The target is a DUF433 domain-containing protein from bacteria, and the binder is an antibody Fv made of two chains, VH and VL. Structures and outcomes alike are computed, not measured: a structure prediction model's own rating of the interface is the basis for judging each sequence change. Whether any of these designs really binds is unknown.

Target sequence: MKKYIISDPNILGGTPIIAGTRIPAKRILYLFRDGYTIEAIHEDYPQLSVEVIDKVIDEIIQNLEACRA

Starting design: VH: QVQLQESGPGLVKPSETLSLTCTVSGGSISGRNQYWGWIRQPPGKGLEWIGSIFSGRSTQYNPSLKSRVTISVDTSKNQFSLKMNSMTAADTAVYYCARGEPDDDDDSDRRGAAYFDYWGQGTLVTVSS VL: QSALTQPPSVSGAPGQRVAISCTGSSANDREVYIIHWYQQLPRTAPKLLIYGDDERYSGVPDRFSGSQSGTSASLVITGLQPEDEADYFCQSFDVKLRRIVFGTGTKVTVL

Residues are numbered straight along each chain. The antibody's binding loops, the CDRs, sit across two of the target's helices and the short turn at Gly35, Tyr36 and Thr37. VH mostly covers that turn: its Phe54 packs on it and on the target's Ala40, while Ser58 hydrogen-bonds to Thr37. VL lies along the helices. Its Val95 packs among the target's Leu29, Phe32, Arg33 and Ile61, flanked by charged pairs: Glu31 with the target's Lys26, Lys96 with Glu65, and Arg98 with Asp54 and Asp58.

Each step below makes two swaps at once in the current lead, which at first is the starting design.

## Step 1: VH Phe54 and Ser108

Problem: In CDR-H2, VH Phe54 to Lys replaces an aromatic ring that packs on the target's Gly35, Tyr36, Thr37 and Ala40. In CDR-H3, VH Ser108 to Lys changes a residue with no steady target contact. Is this pair likely to strengthen binding?

Solution: No, it probably weakens it, and by a lot. The model offers no reliable placement for the new side chains, so their contacts can't be read. One plausible factor is the loss of the aromatic surface over the turn. The current lead stays.

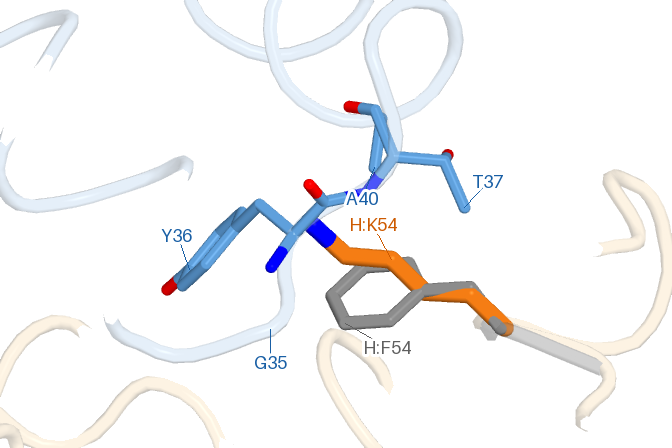
VH Phe54 to Lys laid onto the earlier design's pose, with the old side chain gray, the new one orange and the target's Gly35, Tyr36, Thr37 and Ala40 blue. In every panel, a dashed line is a polar contact in that particular model; the text counts only contacts that most of the models share.

## Step 2: VH Ser58 and Ala114

Problem: VH Ser58, in CDR-H2, hydrogen-bonds to the target's Thr37 and packs on Thr37 and Glu39. VH Ala114, in CDR-H3, packs on the target's Asp34. What would you expect if Ser58 to Asp and Ala114 to Asp were applied together?

Solution: Expect much weaker binding, likely. The interface is not predicted clearly enough to list new contacts. Both swaps bring a negative charge close to an acidic target residue, Glu39 or Asp34, so repulsion may contribute. Neither swap is kept.

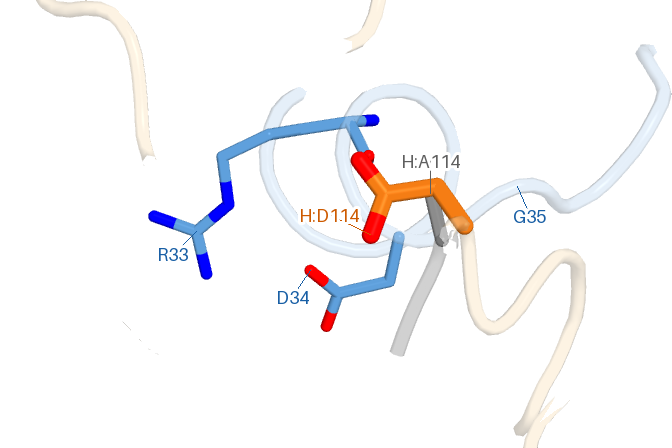
VH Ala114 to Asp laid onto the earlier design's pose, with the target's Arg33, Asp34 and Gly35.

## Step 3: VL Phe93 and Arg98

Problem: Both residues are in CDR-L3. VL Phe93 packs on the target's Phe32 and Arg33; VL Arg98 packs on Phe32 and forms salt bridges with Asp54 and Asp58. If Phe93 to Trp and Arg98 to Tyr were made, would binding to the target suffer?

Solution: Yes, the predicted binding would suffer badly. Where the new side chains would settle is unclear. Tyr carries no positive charge to pair with the two aspartates, which may be part of the cost, though the Trp swap can't be cleared. The current lead is unchanged.

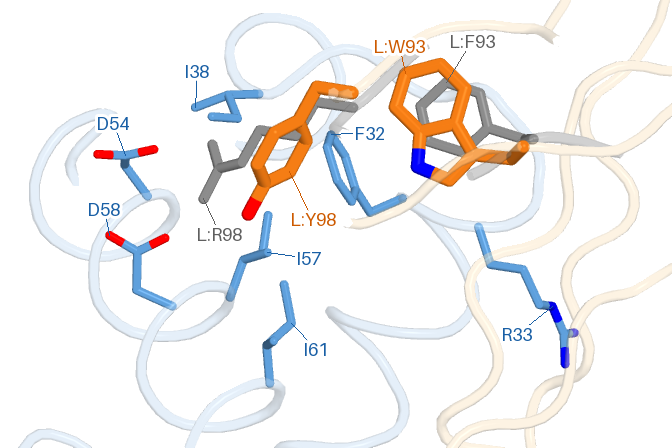
VL Arg98 to Tyr and Phe93 to Trp laid onto the earlier design's pose, with the target's Phe32, Arg33, Ile38, Asp54, Ile57, Asp58 and Ile61.

## Step 4: VH Ala114 and VL Phe93

Problem: VH Ala114 is a small residue against the target's Asp34, and VL Phe93 lies on Phe32 and Arg33. Is the combination of Ala114 to Trp and Phe93 to Tyr likely to strengthen binding?

Solution: No, it probably weakens it severely. Again the model gives no dependable view of the altered contacts. Trp is far larger than Ala, so crowding beside Asp34 is a reasonable suspicion, but the pair was not separated. Both swaps are dropped.

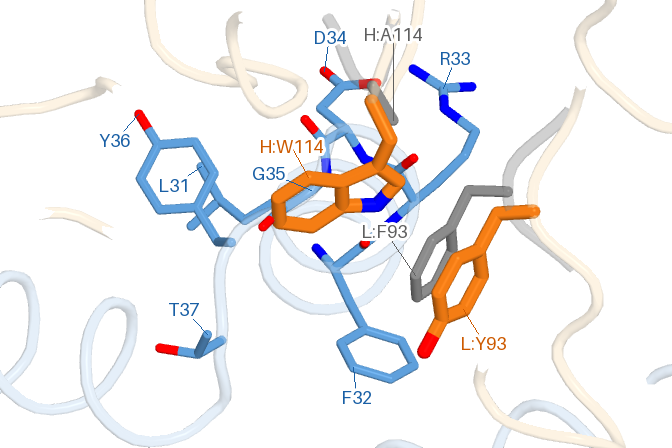
VH Ala114 to Trp and VL Phe93 to Tyr laid onto the earlier design's pose, with the target's Leu31, Phe32, Arg33, Asp34, Gly35, Tyr36 and Thr37.

## Step 5: VH Gly112 and VL Ile34

Problem: VH Gly112, in CDR-H3, only grazes the target's Asp34. VL Ile34, in CDR-L1, packs on the target's Arg33. What would you expect if Gly112 to Asp and Ile34 to Phe were applied together?

Solution: Expect far weaker binding, probably. The new contacts remain unresolved. An added acid near Asp34 could be repelled, while Phe is also bulkier than Ile; the result can't be assigned to either. The starting design remains the current lead.

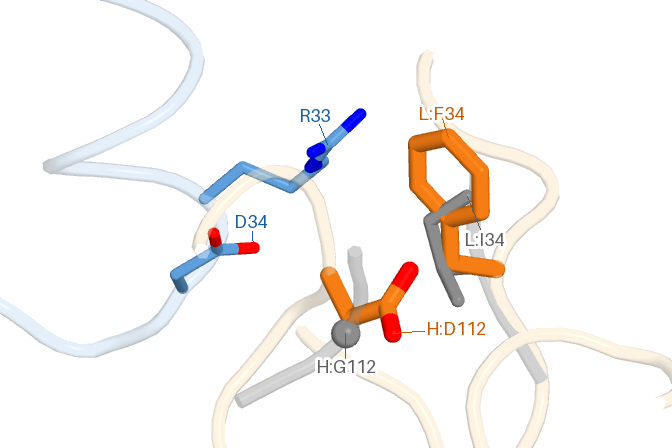
VH Gly112 to Asp and VL Ile34 to Phe laid onto the earlier design's pose, with the target's Arg33 and Asp34.

## Step 6: VH Asn33 and VL Glu31

Problem: VH Asn33, in CDR-H1, hydrogen-bonds to the target's Tyr36. VL Glu31, in CDR-L1, forms a salt bridge with Lys26 and a hydrogen bond to Tyr30, while its backbone hydrogen-bonds to Arg33. If Asn33 to Lys and Glu31 to Asp were made, would binding suffer?

Solution: No, binding would actually improve, according to the prediction. VH Lys33 makes only slight contact with Tyr36. VL Asp31 keeps the Lys26 salt bridge and the backbone bond to Arg33, and packs on Tyr30. Nearby, VL Val32 now packs on the target's Leu64. The shorter acid preserves the key charge pairing, but the contacts don't fully explain the gain. Both swaps carry forward in the new current lead.

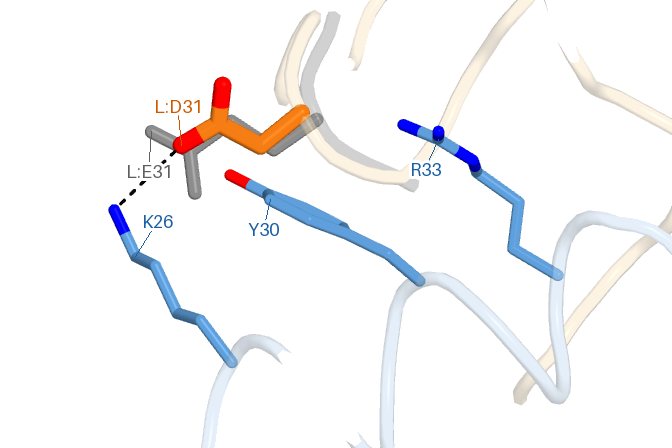
VL Glu31 to Asp, with the target's Lys26, Tyr30 and Arg33.

## Step 7: VH Pro102 and VL Phe93

Problem: VH Pro102, in CDR-H3, packs on the target's Asp34 and Tyr36. VL Phe93 still packs on Phe32 and Arg33. Are Pro102 to Ile and Phe93 to Met, made together, likely to strengthen binding?

Solution: Yes, likely. VH Ile102 keeps both contacts and adds Gly35, while VL Met93 covers the same two residues as Phe did. VL Arg98 also gains packing on Ile57 and a side-chain hydrogen bond to the backbone of Asp54. The wider contact of Ile's greasy side chain may help, though the two swaps share the credit. Both are kept.

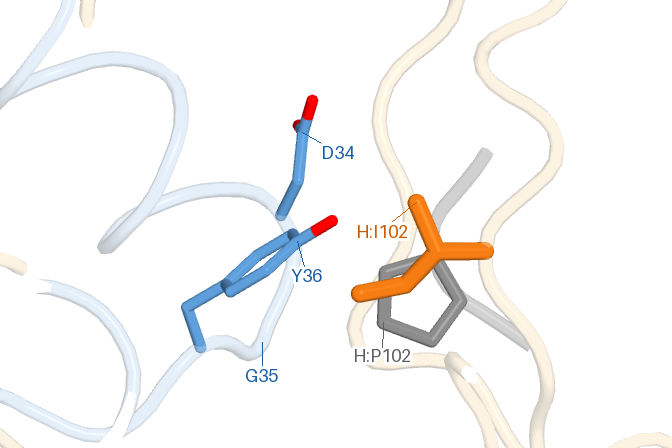
VH Pro102 to Ile, with the target's Asp34, Gly35 and Tyr36.

## Step 8: VL Lys96 and Arg98

Problem: In CDR-L3, VL Lys96 packs on the target's Ile61 and pairs with Glu65. VL Arg98 packs on Phe32 and Ile57, hydrogen-bonds to the backbone of Asp54, and forms salt bridges with Asp54 and Asp58. What would you expect if Lys96 to Ile and Arg98 to Lys were applied?

Solution: Expect weaker binding, likely. VL Ile96 still packs on Ile61 but, being uncharged, can't pair with Glu65. VL Lys98 keeps Phe32 and Asp58 but loses its contacts with Asp54 and Ile57. Fewer charged contacts plausibly explain the drop. The current lead keeps Lys96 and Arg98.

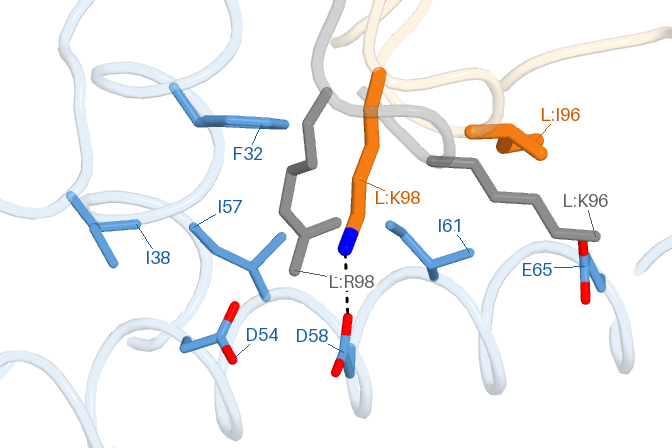
VL Arg98 to Lys and Lys96 to Ile, with the target's Phe32, Ile38, Asp54, Ile57, Asp58, Ile61 and Glu65.

## Step 9: VH Arg57 and Ile102

Problem: VH Arg57, in CDR-H2, now forms a salt bridge with the target's Glu43. VH Ile102 packs on Asp34, Gly35 and Tyr36. If Arg57 to Lys and Ile102 to Tyr were made, would binding suffer?

Solution: Yes, the model expects binding to suffer. VH Lys57 keeps the positive charge but finds no steady partner, and Tyr102 gives up Gly35. The lost salt bridge is a likely contributor, not a proven one. Neither swap is adopted.

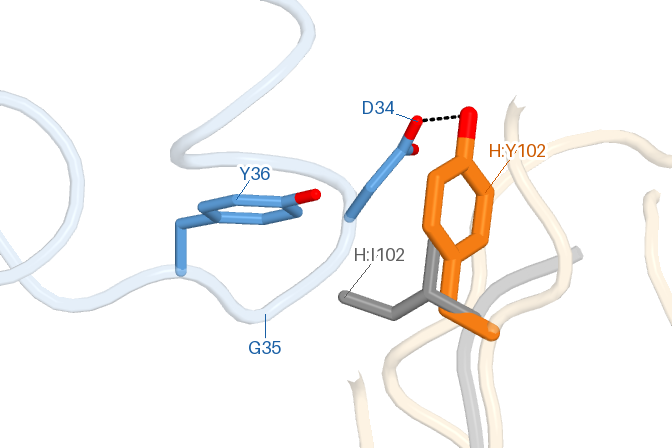
VH Ile102 to Tyr, with the target's Asp34, Gly35 and Tyr36.

## Step 10: VH Ser108 and Ala113

Problem: Both residues are in CDR-H3. VH Ser108 has no steady target contact; VH Ala113 packs on the target's Asp34 and hydrogen-bonds to it through its backbone. Is the pair Ser108 to Pro and Ala113 to Gly likely to strengthen binding?

Solution: Yes, likely. VH Pro108 lightly meets Arg27, and Gly113 keeps the backbone bond to Asp34 without the side-chain packing. VH Ala114 moves its backbone-to-backbone bond from Asp34 to Arg33, and Phe54 regains packing on Thr37. Those shifts fit a slightly resettled loop but don't show which swap matters. Both join the current lead.

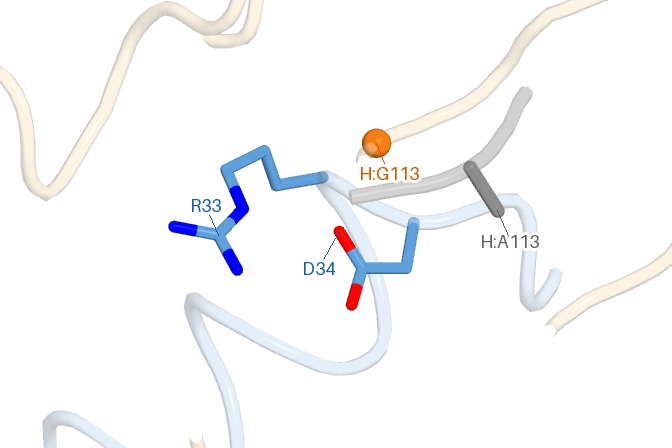
VH Ala113 to Gly, with the target's Arg33 and Asp34.

## Step 11: VH Pro108 and Gly113

Problem: VH Pro108 barely reaches the target's Arg27, while the backbone of VH Gly113 hydrogen-bonds to Asp34. What would you expect if Pro108 to Gly and Gly113 to His were applied?

Solution: Expect much weaker binding, likely. VH Gly108 has no steady contact, and His113 loses the backbone bond, leaving a faint touch on Asp34. Contacts by VH Phe54 with Thr37, VH Ala114 with Arg33 and VL Lys96 with Glu65 also thin out. His is much larger than Gly, so crowding may be involved. The current lead holds.

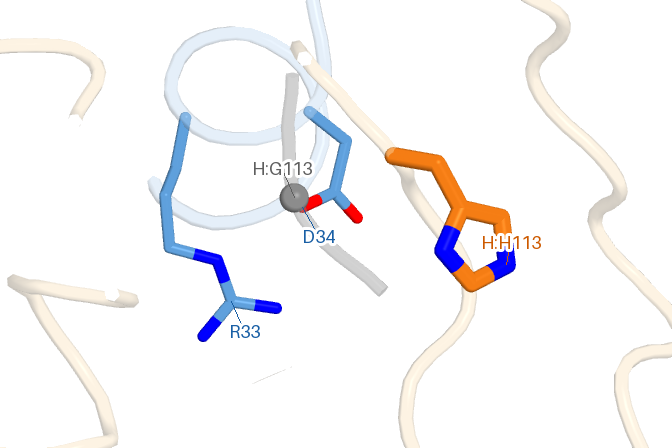
VH Gly113 to His, with the target's Arg33 and Asp34.

## Step 12: VH Gly113 and VL Asp31

Problem: VH Gly113 to His comes up again, now beside VL Asp31 to Pro. Asp31 packs on the target's Lys26 and Tyr30, bonds to both through its side chain, and hydrogen-bonds to Arg33 through its backbone. If both were made, would binding suffer?

Solution: Yes, binding would suffer greatly, by this prediction. VH His113 again loses the backbone bond to Asp34. VL Pro31 keeps only the backbone bond to Arg33; it has no charge to offer Lys26. That loss may add to the damage, but the shares are unknown. Both swaps are set aside.

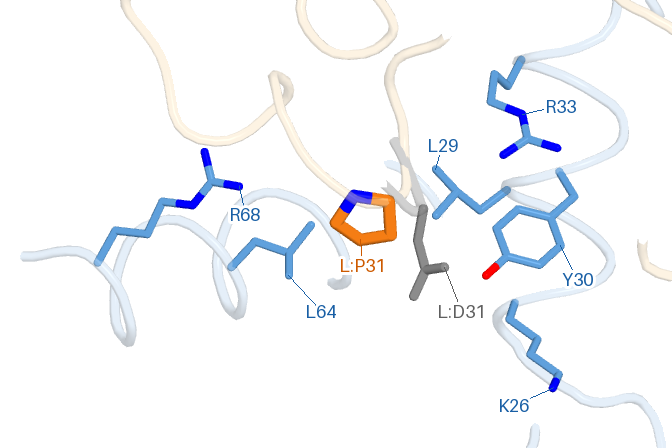
VL Asp31 to Pro, with the target's Lys26, Leu29, Tyr30, Arg33, Leu64 and Arg68.

## Step 13: VH Phe54 and Ser58

Problem: VH Phe54 packs over the target's Gly35, Tyr36, Thr37 and Ala40, and VH Ser58 packs on and hydrogen-bonds to Thr37. Are Phe54 to Leu and Ser58 to Gly together likely to strengthen binding?

Solution: No, the pair is probably neutral. VH Leu54 and Gly58 touch their neighbors only lightly. In exchange, VH Arg32 pairs with Glu43, and Arg57 gains hydrogen bonds to Thr37 and the backbone of Ala40. These new polar contacts may offset the lost packing. With no predicted gain, the current lead stays.

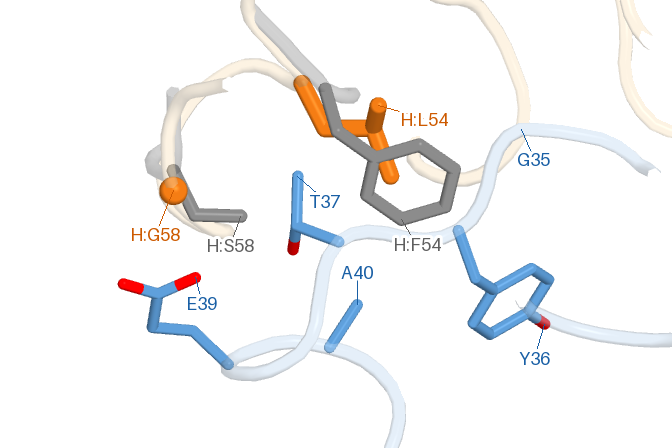
VH Phe54 to Leu and Ser58 to Gly, with the target's Gly35, Tyr36, Thr37, Glu39 and Ala40.

## Step 14: VH Tyr35 and Gly113

Problem: VH Tyr35, in CDR-H1, packs on the target's Gly35, and the backbone of VH Gly113 bonds to Asp34. What would you expect if Tyr35 to Gly and Gly113 to Pro were applied?

Solution: Expect far weaker binding, likely. No trustworthy set of new contacts emerges. Gly at 35 removes an aromatic side chain, and Pro lacks the backbone N-H that other residues have; either change could hurt. Both are rejected.

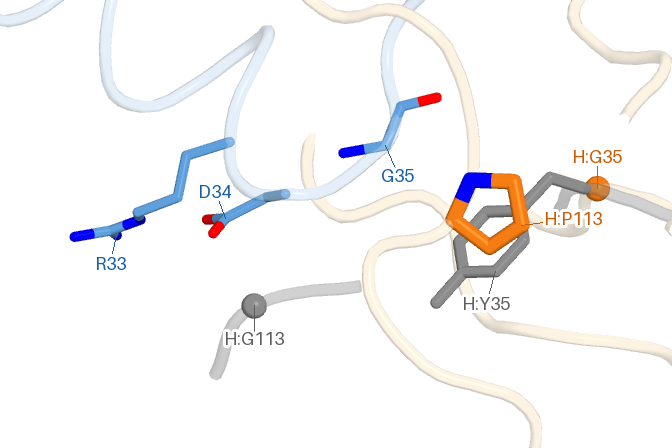
VH Gly113 to Pro and Tyr35 to Gly laid onto the earlier design's pose, with the target's Arg33, Asp34 and Gly35.

## Step 15: VH Phe54 and Pro108

Problem: VH Phe54 still covers the turn and Ala40, and VH Pro108 still grazes Arg27. If Phe54 to Tyr and Pro108 to Tyr were made, would binding suffer?

Solution: No, it would hold roughly steady, as modelled. VH Tyr54 keeps Tyr36 and Ala40 but not Gly35 or Thr37, and Tyr108 finds no steady contact. VL Ala27 gains a backbone bond to Arg68, while VL Val32 loses Leu29 and VH Arg110 sits near the like-charged Arg33. Keeping an aromatic ring at 54 may limit the loss. The current lead is retained.

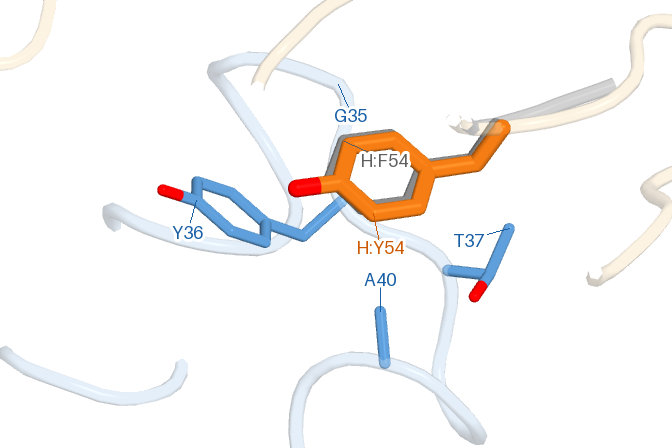
VH Phe54 to Tyr, with the target's Gly35, Tyr36, Thr37 and Ala40.

## Step 16: VH Ile102 and VL Val32

Problem: VH Ile102 packs on the target's Asp34, Gly35 and Tyr36. VL Val32, in CDR-L1, packs on Leu29, Ile61 and Leu64. Is the pair Ile102 to Asn and Val32 to Asp likely to strengthen binding?

Solution: No, it probably weakens it. VH Asn102 gains a side-chain hydrogen bond to the backbone of Asp34 but loses Gly35. VL Asp32 touches the same three residues as Val did, yet a charged group is a poor match for such greasy neighbors, a likely part of the cost. The current lead keeps Ile102 and Val32.

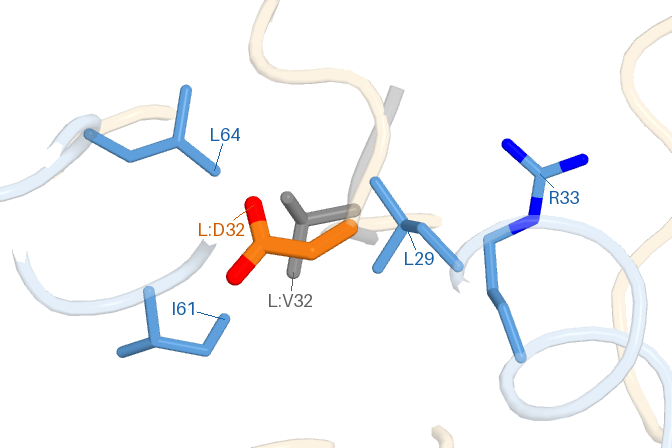
VL Val32 to Asp, with the target's Leu29, Arg33, Ile61 and Leu64.

## Step 17: VH Gln60 and VL Lys96

Problem: VH Gln60, in CDR-H2, packs on the target's Thr37. VL Lys96 packs on Ile61 and Glu65 and forms a salt bridge with Glu65. What would you expect if Gln60 to Thr and Lys96 to Arg were applied?

Solution: Expect weaker binding, probably. VH Thr60 still packs on Thr37, and VL Arg96 keeps Ile61 and the salt bridge, losing only its packing on Glu65. VH Phe54 also loses Thr37. These small changes don't clearly explain the drop. Neither swap is carried forward.

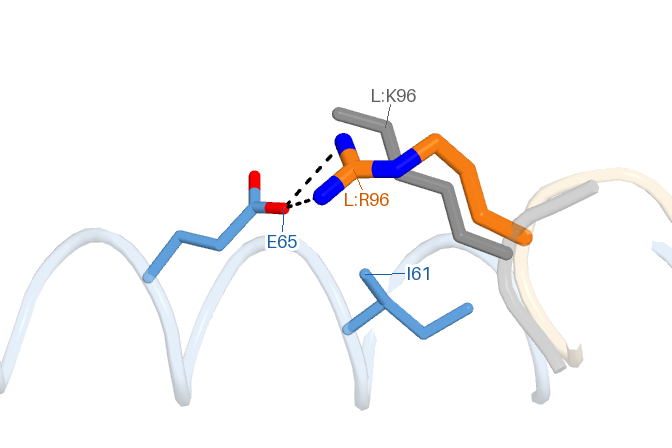
VL Lys96 to Arg, with the target's Ile61 and Glu65.

## The final design

The best design overall is the lead from step 10. It carries Asn33 to Lys, Pro102 to Ile, Ser108 to Pro and Ala113 to Gly in VH, with Glu31 to Asp and Phe93 to Met in VL. Its predicted binding is far stronger than the starting design's.

Final design: VH: QVQLQESGPGLVKPSETLSLTCTVSGGSISGRKQYWGWIRQPPGKGLEWIGSIFSGRSTQYNPSLKSRVTISVDTSKNQFSLKMNSMTAADTAVYYCARGEIDDDDDPDRRGGAYFDYWGQGTLVTVSS VL: QSALTQPPSVSGAPGQRVAISCTGSSANDRDVYIIHWYQQLPRTAPKLLIYGDDERYSGVPDRFSGSQSGTSASLVITGLQPEDEADYFCQSMDVKLRRIVFGTGTKVTVL

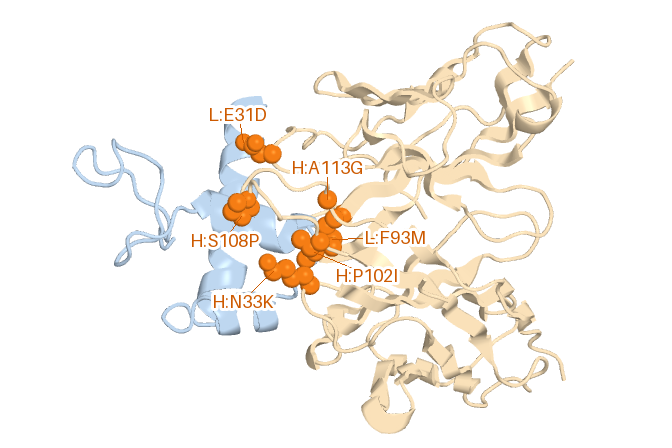
The whole final complex, with the target pale blue, the binder pale orange and the side chains that differ from the start shown as orange spheres.

## What this target wants from a binder

Along the helices, the predictions favor VL charges that match the target's. Asp31 faces Lys26, Lys96 faces Glu65, and Arg98 faces Asp54 and Asp58. Every swap tried at 96 or 98 sits in a weaker pair, even those that keep the positive charge. Between these charges, the predictions favor greasy side chains: Val32 and Val95 in VL, with Met93 beside them. Trp and Tyr at 93 appear only in pairs that fare far worse.

Around the turn, they favor a broad, greasy surface from VH. Ile102 belongs to an improved pair, while Tyr and Asn there belong to weaker ones. Phe54 is useful but not irreplaceable: Leu and Tyr hold level in their pairs, whereas Lys falls in a failing one. Arg57 is worth keeping for Glu43.

Beside Asp34, small VH residues look safest: Gly113, whose backbone bonds to the target, and Ala114. His and Pro at 113, and Asp and Trp at 114, all occur in pairs that fare far worse. Added acids near Asp34 or Glu39 are best avoided. VH 108 gives no clear rule, since Pro sits in an improved pair, Tyr in a level one, and Lys and Gly in failing ones.

Because every step changes two residues, these remain leanings, and single swaps would be the way to sharpen them.